# Designing a nanobody against MoaC

The starting design is a nanobody that sits against the probable cyclic pyranopterin monophosphate synthase (MoaC) of Pyrobaculum aerophilum, using its three CDR loops and one face of its framework. Every structure and every effect on binding described here is computed, not measured.

The target sequence is: MIVDISKKPDVFRYARASANADVKKCNTAVAAKAATVASRYLPFLHPLPLSATAWCKDGKFYVEGIAHWQTGVEMDVLFGVLVGLLGSGAVKIENLRVEIKQKQTTPPIIENVNTSEAPITREGDLVASAYGRMKVVNLDIVKNPVEKGHPIYAAQTAAALNAKRLCELLGGPCPSVQHFKIEIITSDSVEVRTFIKARDITPAPEALFSAGVALLTIWDMIKKYEKDENGQYPYTYISELHLD

The starting nanobody is: EVQLVESGGGLVQPGGSLTLSCAASGFTFSEYDLAWYRQAPGKKRELVAAIYSGGNTLYMDSVKGRFTISRDNAKNSVYLQMNSLRAEDTAVYYCARDSPYDEYFDYWGQGTLVTVSS

Co-folded model of the target and the binder:
Amino acid sequence: MIVDISKKPDVFRYARASANADVKKCNTAVAAKAATVASRYLPFLHPLPLSATAWCKDGKFYVEGIAHWQTGVEMDVLFGVLVGLLGSGAVKIENLRVEIKQKQTTPPIIENVNTSEAPITREGDLVASAYGRMKVVNLDIVKNPVEKGHPIYAAQTAAALNAKRLCELLGGPCPSVQHFKIEIITSDSVEVRTFIKARDITPAPEALFSAGVALLTIWDMIKKYEKDENGQYPYTYISELHLD
Amino acid sequence: EVQLVESGGGLVQPGGSLTLSCAASGFTFSEYDLAWYRQAPGKKRELVAAIYSGGNTLYMDSVKGRFTISRDNAKNSVYLQMNSLRAEDTAVYYCARDSPYDEYFDYWGQGTLVTVSS
């Protein structure tokens, strides 16, 4: 279910997300674009008119966004970071998190920064596996139906669909997916493992993307219960996301 | 001013029962979702149960079948009936109301202590 927001007022919504990754050149253009279309990929996100900016500094990749709208923008900017890093050739992503989210009565200022692009290399094995881990406060809720649906089943479906859709965001040749498998385990955290076979080119970016999408889908479905009294996420983040 | 005031906490033996109450004021109670959270010493605050404005409920696995959340819109109150209490249920219990602006609980009571010990 997409939550009914028909009674919520428009206010200026701001969020900034970040992750650590070791990449040669940042693809900030892809990150900013991906954030603006995140609701097409994360199945329970409300569409909104997002403005987004991305940059890199000191081994961290950032996306921030604003909208004058009824919903927060933190999931959209998290998605932008994920896609931006994959478009930058990242194979290991750490600490994908919301640094801050805010509501404002006046428009926040987002500075225009120079955008950059990086070529993505599709060399590698035709079989890829990825692992992701997300820290959550309310682990039990992940295993049970919530108002939006069942988080694990929704994540499995979202990941499978999205395994075929990363090239819409990155451009270039798309792997012909021959097999997709996902396993989600709830231990002391939420753990995901994806496995993809492709015909022609490596699906390594898609293995990472589908794992990240699974975790972001779970996060989005449980976020009402993960936020503290200030609407922040002090304990909820994707701690690691990497190729096996 | 939004206020949430919890009551009904205390000392109880394992297997015992308590009813927690939360009196609300300063908003149109029937339009909001309510939740009970708890925080044990040295632990993060965690969800226990939620009740939506429409009356549907959500429970964590650790309390399902033992606890019942309910609301009385005429009395502007939300309740937590706690049965078959265990030592691990020892915590400060908080009542919370959802935000009109975002998907989270933005107003919290001061809490009521529940101690389960033999």
């Amino acid at each position: 279910m997409i939550v009914d927001i028909s009674k919520k007022p428009d206010v200026f919504r701001y969020a900034r997300a970040s992750a650590n990754a070791d990449v040669k050149k940042c693809n900030t253009a892809v990150a900013a674009k991906a954030a603006t279309v995140a609701s097409r990929y994360l199945p329970f996100l409300h569409p909104l008119p997002l403005s987004a900016t991305a940059w890199c500094k000191d081994g961290k990749f950032y996306v921030e966004g604003i909208a004058h709208w009824q919903t927060g923008v933190e999931m959209d900017v998290l998605f932008g970071v994920l896609v931006g890093l994959l478009g930058s050739g990242a194979v290991k992503i750490e600490n994908l998190r919301v640094e801050i989210k805010q509501k404002q009565t006046t428009p926040p200022i987002i500075e225009n920064v120079n955008t950059s692009e990086a070529p993505i290399t599709r060399e590698g094995d035709l079989v890829a596996s990825a692992y992701g881990r997300m820290k959550v406060v309310n682990l039990d809720i992940v295993k049970n139906p919530v108002e939006k649906g069942h988080p694990i089943y929704a994540a499995q479906t979202a990941a499978a669909l999205n395994a075929k859709r990363l090239c819409e965001l990155l451009g270039g040749p798309c792997p012909s997916v021959q097999h997709f498998k996902i396993e989600i385990i709830t231990s002391d955290s939420v753990e995901v493992r994806t496995f993809i076979k492709a015909r022609d080119i490596t699906p390594a970016p898609e293995a990472l993307f589908s794992a990240g999408v699974a975790l972001l889908t779970i996060w989005d479905m449980i976020k009402k219960y993960e936020k503290d009294e200030n609407g922040q996420y002090p304990y909820t983040y994707i701690s690691e996301l990497h190729l096996d | 001013e939004v206020q949430l005031v919890e009551s009904g906490g205390g000392l109880v033996q394992p297997g015992g029962s308590l009813t927690l109450s939360c009196a609300a004021s300063g908003f149109t109670f029937s339009e909001y979702d309510l939740a009970w959270y708890r925080q044990a010493p040295g632990k993060k605050r965690e969800l226990v149960a939620a009740i939506y404005s429409g009356g549907n409920t959500l429970y964590m696995d650790s309390v399902k079948g033992r606890f019942t959340i309910s609301r009385d819109n005429a009395k502007n109150s939300v309740y937590l009936q706690m049965n078959s209490l265990r030592a691990e249920d020892t915590a400060v219990y908080y009542c919370a109301r959802d935000s009109p602006y975002d998907e989270y609980f933005d107003y919290w009571g001061q809490g009521t202590l529940v101690t389960v010990s033999s």

Numbering runs sequentially along each chain, not by an antibody scheme. The binder's acidic D33, D98, D102 and E103 form salt bridges with target lysines, while its L47, Y52, L58 and F105 gather around target Y225. In the framework, M60 lies against target D140 and I141. Each variant is made from, and compared with, the best design so far, called the template.

1. What does N56S+Y101W do to the starting design? It ranks about the same, so the template stays. In CDR2, neither asparagine nor serine at 56 holds a steady contact. In CDR3, tryptophan keeps the tyrosine's packing against target P9 and K103 and its backbone hydrogen bond to R13. The larger ring also reaches V11, with no evident benefit.

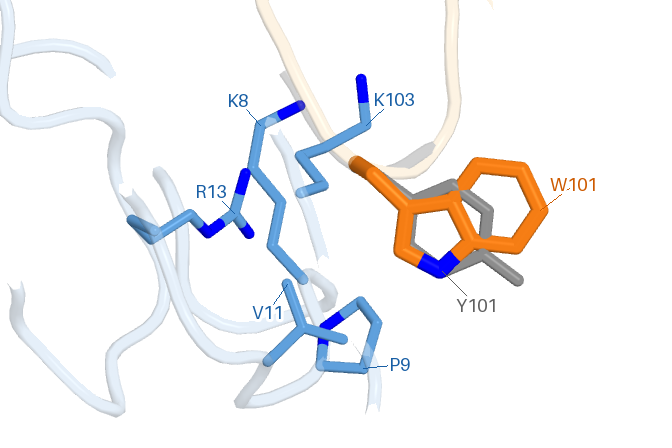
Y101W, with the old side chain in gray, the new one in orange, and target P9, V11, R13 and K103 in blue. Each close-up shows one of several predicted models, with close polar atoms joined by dashes; the discussion ignores those that don't recur across predictions.

2. What about N56Y alone? This variant is predicted to bind more tightly and becomes the template. Where asparagine makes no lasting contact, tyrosine lies against target V146 and E147 and hydrogen-bonds to the backbone of P145. A long ring with a polar tip plausibly bridges a gap that the short amide cannot.

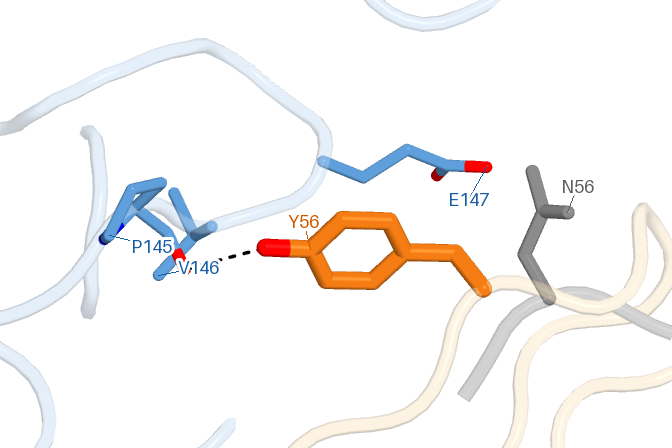
N56Y beside target P145, V146 and E147.

3. How does Y52R+D106H fare? It ranks slightly worse and is dropped. In CDR2, arginine forms a salt bridge with target E147, but gives up the tyrosine's packing and hydrogen bond with Y225 and brings a positive charge near K224. In CDR3, H106 turns a glancing contact with target E229 into a hydrogen bond to its backbone. The costs at 52 may outweigh both gains.

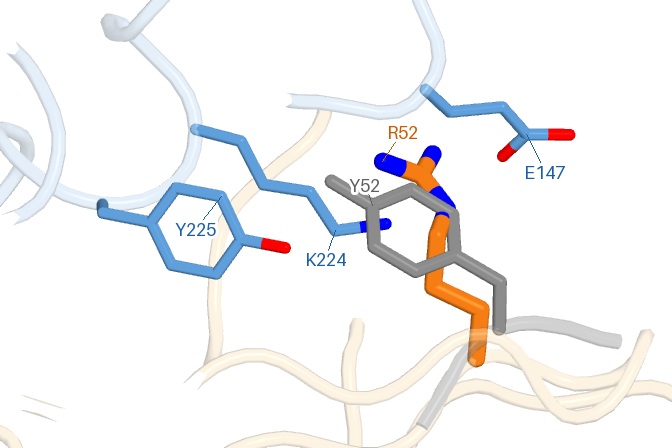
Y52R among target E147, K224 and Y225.

4. What happens when three side chains shrink in A50G+Y56S+M60A? The variant ranks slightly better, and all three mutations carry forward. G50 loses contact with target Y225, S56 lets go of P145 through E147, and A60 touches only D140, where methionine also reaches N138 and I141. In exchange, binder Y37, K44 and L47 gain contacts with target Y225, V137 and N138, respectively. The framework may be settling closer.

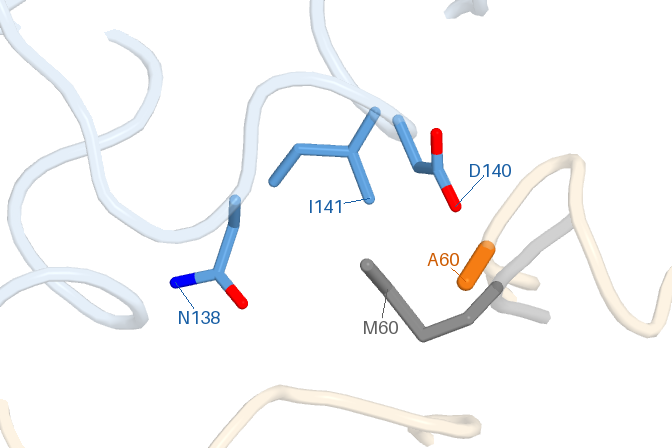
M60A next to target N138, D140 and I141.

5. Where does E31Q+Y52S land? It is predicted to bind more weakly and is set aside. Serine only grazes target E147, whereas tyrosine rests against it and hydrogen-bonds to both its backbone and Y225. In CDR1, Q31 loses a faint contact with target K7, and elsewhere binder D98 loses its salt bridge to K224. The missing ring is the likelier cause, though neither mutation is tested alone.

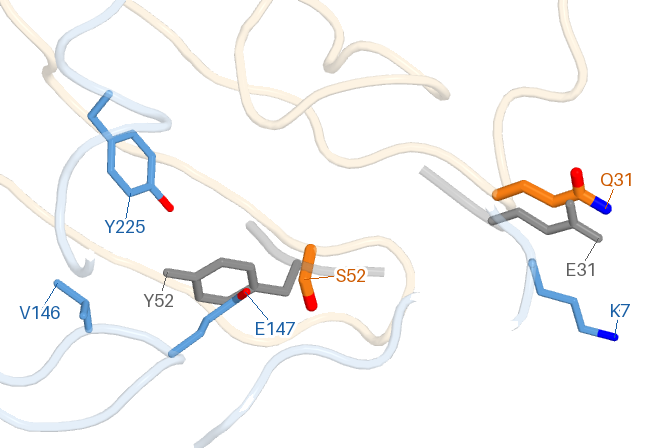
Y52S and E31Q with target K7, V146, E147 and Y225.

6. Does S56Y+Y107S change the ranking? Hardly at all, and the template stands. Y56 again covers target V146 and E147, with hydrogen bonds to the backbone of P145 and V146. However, binder Y52 loses its bond to the E147 backbone and binder L58 leaves V146, so gains and losses may cancel. Position 107, in CDR3, has no stable contact before or after.

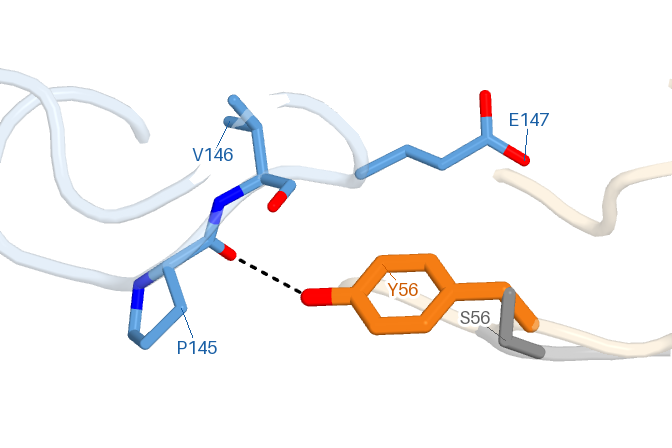
S56Y alongside target P145, V146 and E147.

7. And if the pair is S56Y+A60M? Predicted binding is essentially unchanged, so neither mutation is kept. Y56 engages target P145 through E147, while methionine shifts the contact at 60 from target D140 to I141. Binder Y37 loses its hydrogen bond to target Y225, and K44 parts from V137. A gain in the loop could be offsetting a loss in the framework.

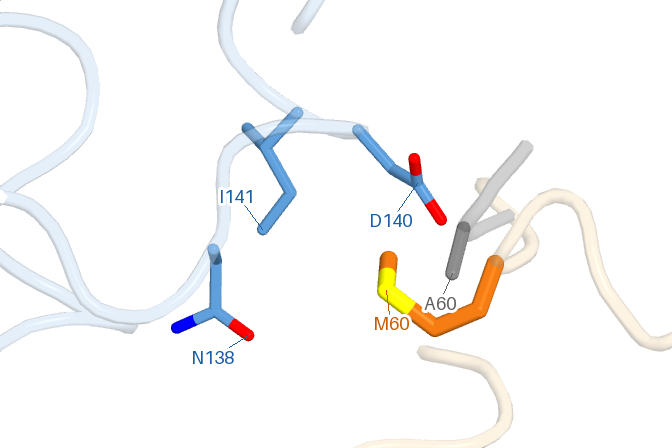
A60M near target N138, D140 and I141.

8. What comes of G50A+S56W+Y107S? It ranks slightly better and takes over as the template. None of the three old residues has a steady contact. Now A50 brushes target Y225, W56 skims V146 and E147, and S107 stays unengaged, while binder Y52 loses its bond to the E147 backbone. These contacts do not explain the small gain.

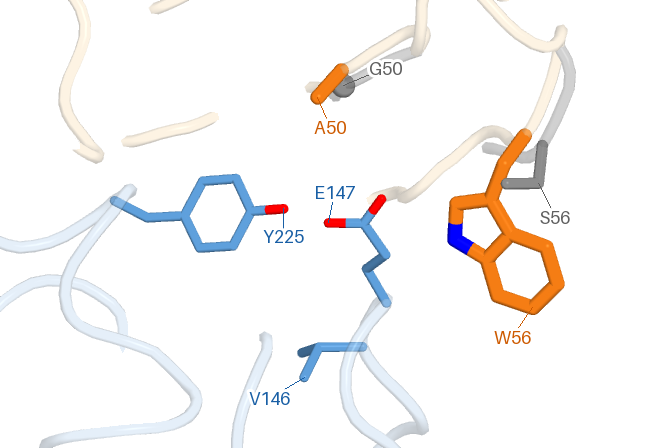
S56W and G50A with target V146, E147 and Y225.

9. Suppose CDR3 receives D98E+Y101R+F105D: what then? The variant ranks far worse and is discarded. It cannot be placed reliably on the target, so only the old contacts offer clues. D98 pairs with target K224, Y101 rests on P9 and K103, and F105 lies against K224 and Y225. Replacing two rings with charged groups while lengthening the acid probably disrupts this fit, but no single mutation can be blamed.

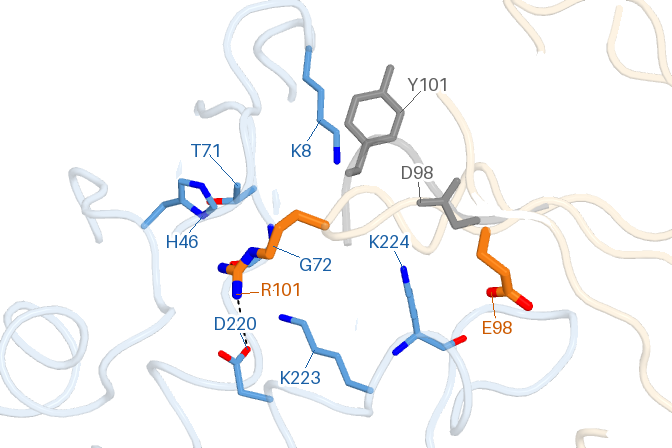
Y101R and D98E, with the old binder laid onto the new pose, near target K8, H46, D220, K223 and K224.

10. How does Y32H+Y52W+A60M compare with the template? It ranks slightly worse and goes no further. W52 keeps the tyrosine's partners, target E147 and Y225, and adds V146. M60 spreads from target D140 onto N138 and I141, and position 32, in CDR1, makes no steady contact either way. Meanwhile binder Y37 and K44 lose contacts, and R45 loses its salt bridge to target E229. Those framework losses may outweigh the added packing.

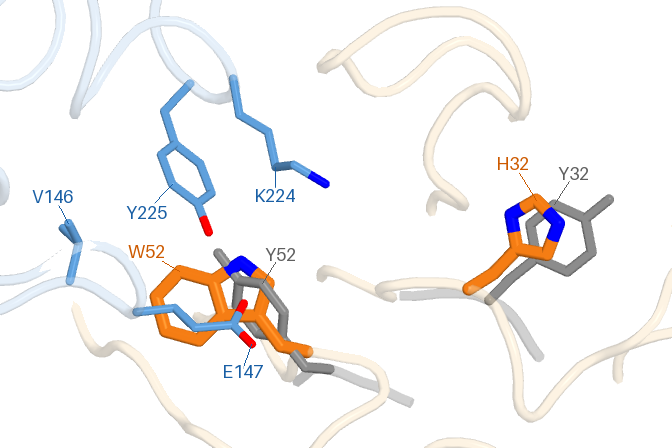
Y52W and Y32H with target V146, E147, K224 and Y225.

11. What should we expect from Y32H+W56Y? It is predicted to bind more tightly, and both mutations enter the template. Tryptophan only skims target V146 and E147, but tyrosine settles against them and hydrogen-bonds to the backbone of P145 and V146. Its hydroxyl seems well suited to this accessible stretch of backbone. H32 has no lasting contact, though an indirect contribution is possible.

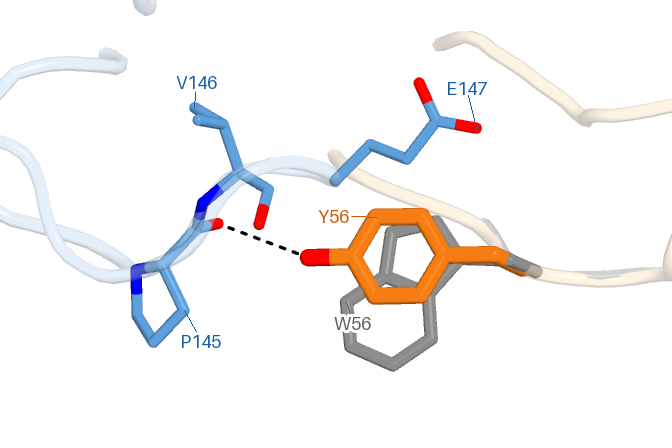
W56Y beside target P145, V146 and E147.

12. Which way does Y56W+A60M+S99T move the design? It ranks worse, leaving the template in place. W56 covers target P145 through E147 but lacks the tyrosine's hydrogen bonds. M60 adds contacts with target N138 and I141, while binder Y37, K44 and L47 each lose an interaction. Neither residue at 99, in CDR3, steadily touches the target, so the other two mutations are the likelier causes.

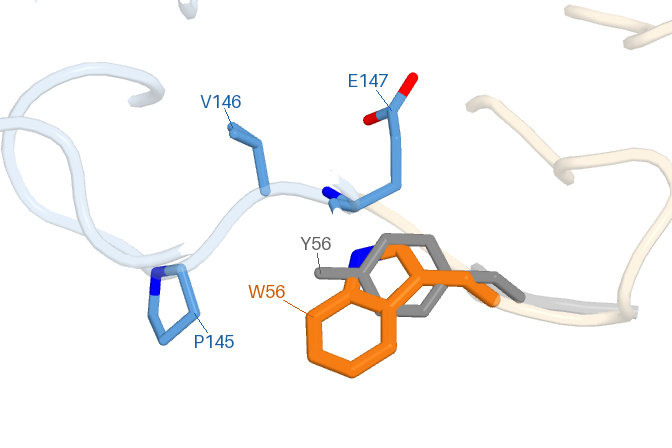
Y56W facing target P145, V146 and E147.

13. Is the answer different for Y56W+A60M+Y104W? No, this variant is also predicted to bind more weakly and is not kept. In CDR3, W104 retains the tyrosine's packing on target K227 and E229 through G231 and adds D228. But W56 again forfeits the hydrogen bonds, and as M60 reaches target I141, binder Y37 and K44 lose contacts. The effect of W104 itself cannot be separated out.

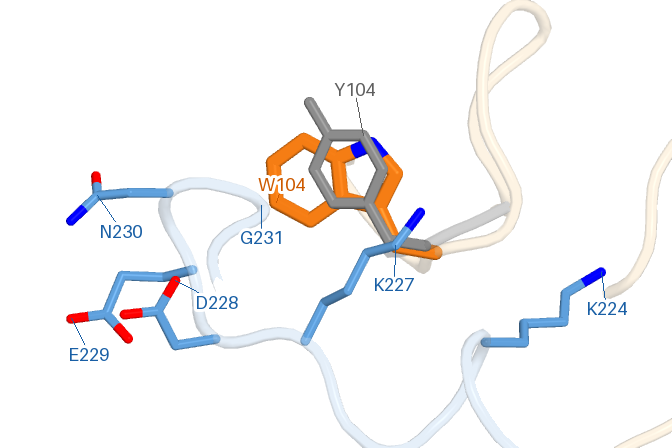
Y104W with target K224 and K227 through G231.

14. What does A60M do by itself? It ranks slightly worse, so alanine stays. Methionine adds target I141 to the contact with D140, yet binder Y37 loses its hydrogen bond to the Y225 backbone, K44 leaves V137, and L47 loses its backbone bond to N138. With the mutation isolated, a reasonable inference is that the longer side chain props the neighboring framework away from the target.

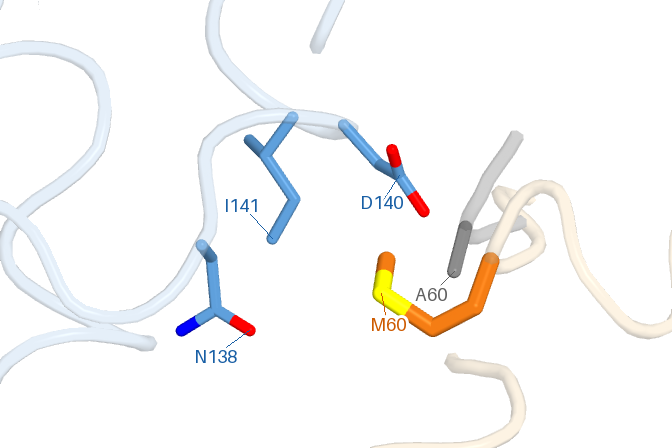
A60M beside target N138, D140 and I141.

15. What happens with H32Y+A60M? The pair ranks worse, and the template holds. M60 again reaches target I141, with the same losses at binder Y37, K44 and L47. Because the drop is clearer than with A60M alone, histidine at 32 appears to help. Neither residue there has a steady target contact, so the reason remains open.

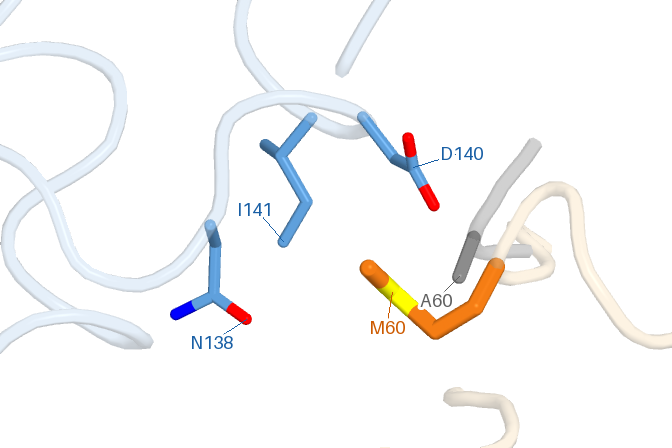
A60M with target N138, D140 and I141.

The best design overall is variant 11, which differs from the start by Y32H+N56Y+M60A+Y107S. It ranks far better than the starting nanobody, and its interface is predicted with confidence.

Its sequence is: EVQLVESGGGLVQPGGSLTLSCAASGFTFSEHDLAWYRQAPGKKRELVAAIYSGGYTLYADSVKGRFTISRDNAKNSVYLQMNSLRAEDTAVYYCARDSPYDEYFDSWGQGTLVTVSS

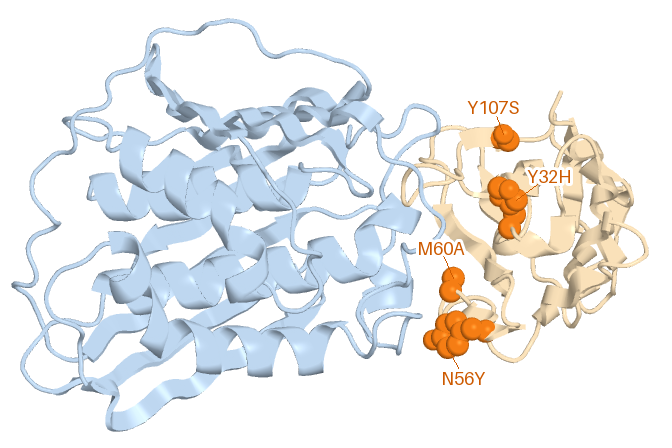
The whole final complex, with the target in pale blue, the binder in pale orange, and side chains that differ from the start as orange spheres.

So what does this target want from a binder? The predictions favor acidic side chains facing its lysines: binder D33 and D98 at K224, D102 at K101 and K227, and E103 at K148 and K223. Aromatic rings pack around these pairs, with binder Y101 on P9 and K103, Y104 on the loop from K227 to G231, and F105 on K224 and Y225. Support for these positions comes mainly from modelled contacts, since none is mutated alone.

In CDR2, the predictions favor tyrosine at 52, linking target E147 and Y225, and tyrosine at 56, reaching the backbone of P145 and V146, although the benefit at 56 varies with the surrounding sequence. They also prefer a small alanine at 60 and, more tentatively, histidine at 32. They argue against serine or arginine at 52, the bulk of methionine at 60, and exchanging the rings at 101 and 105 for charges while lengthening D98.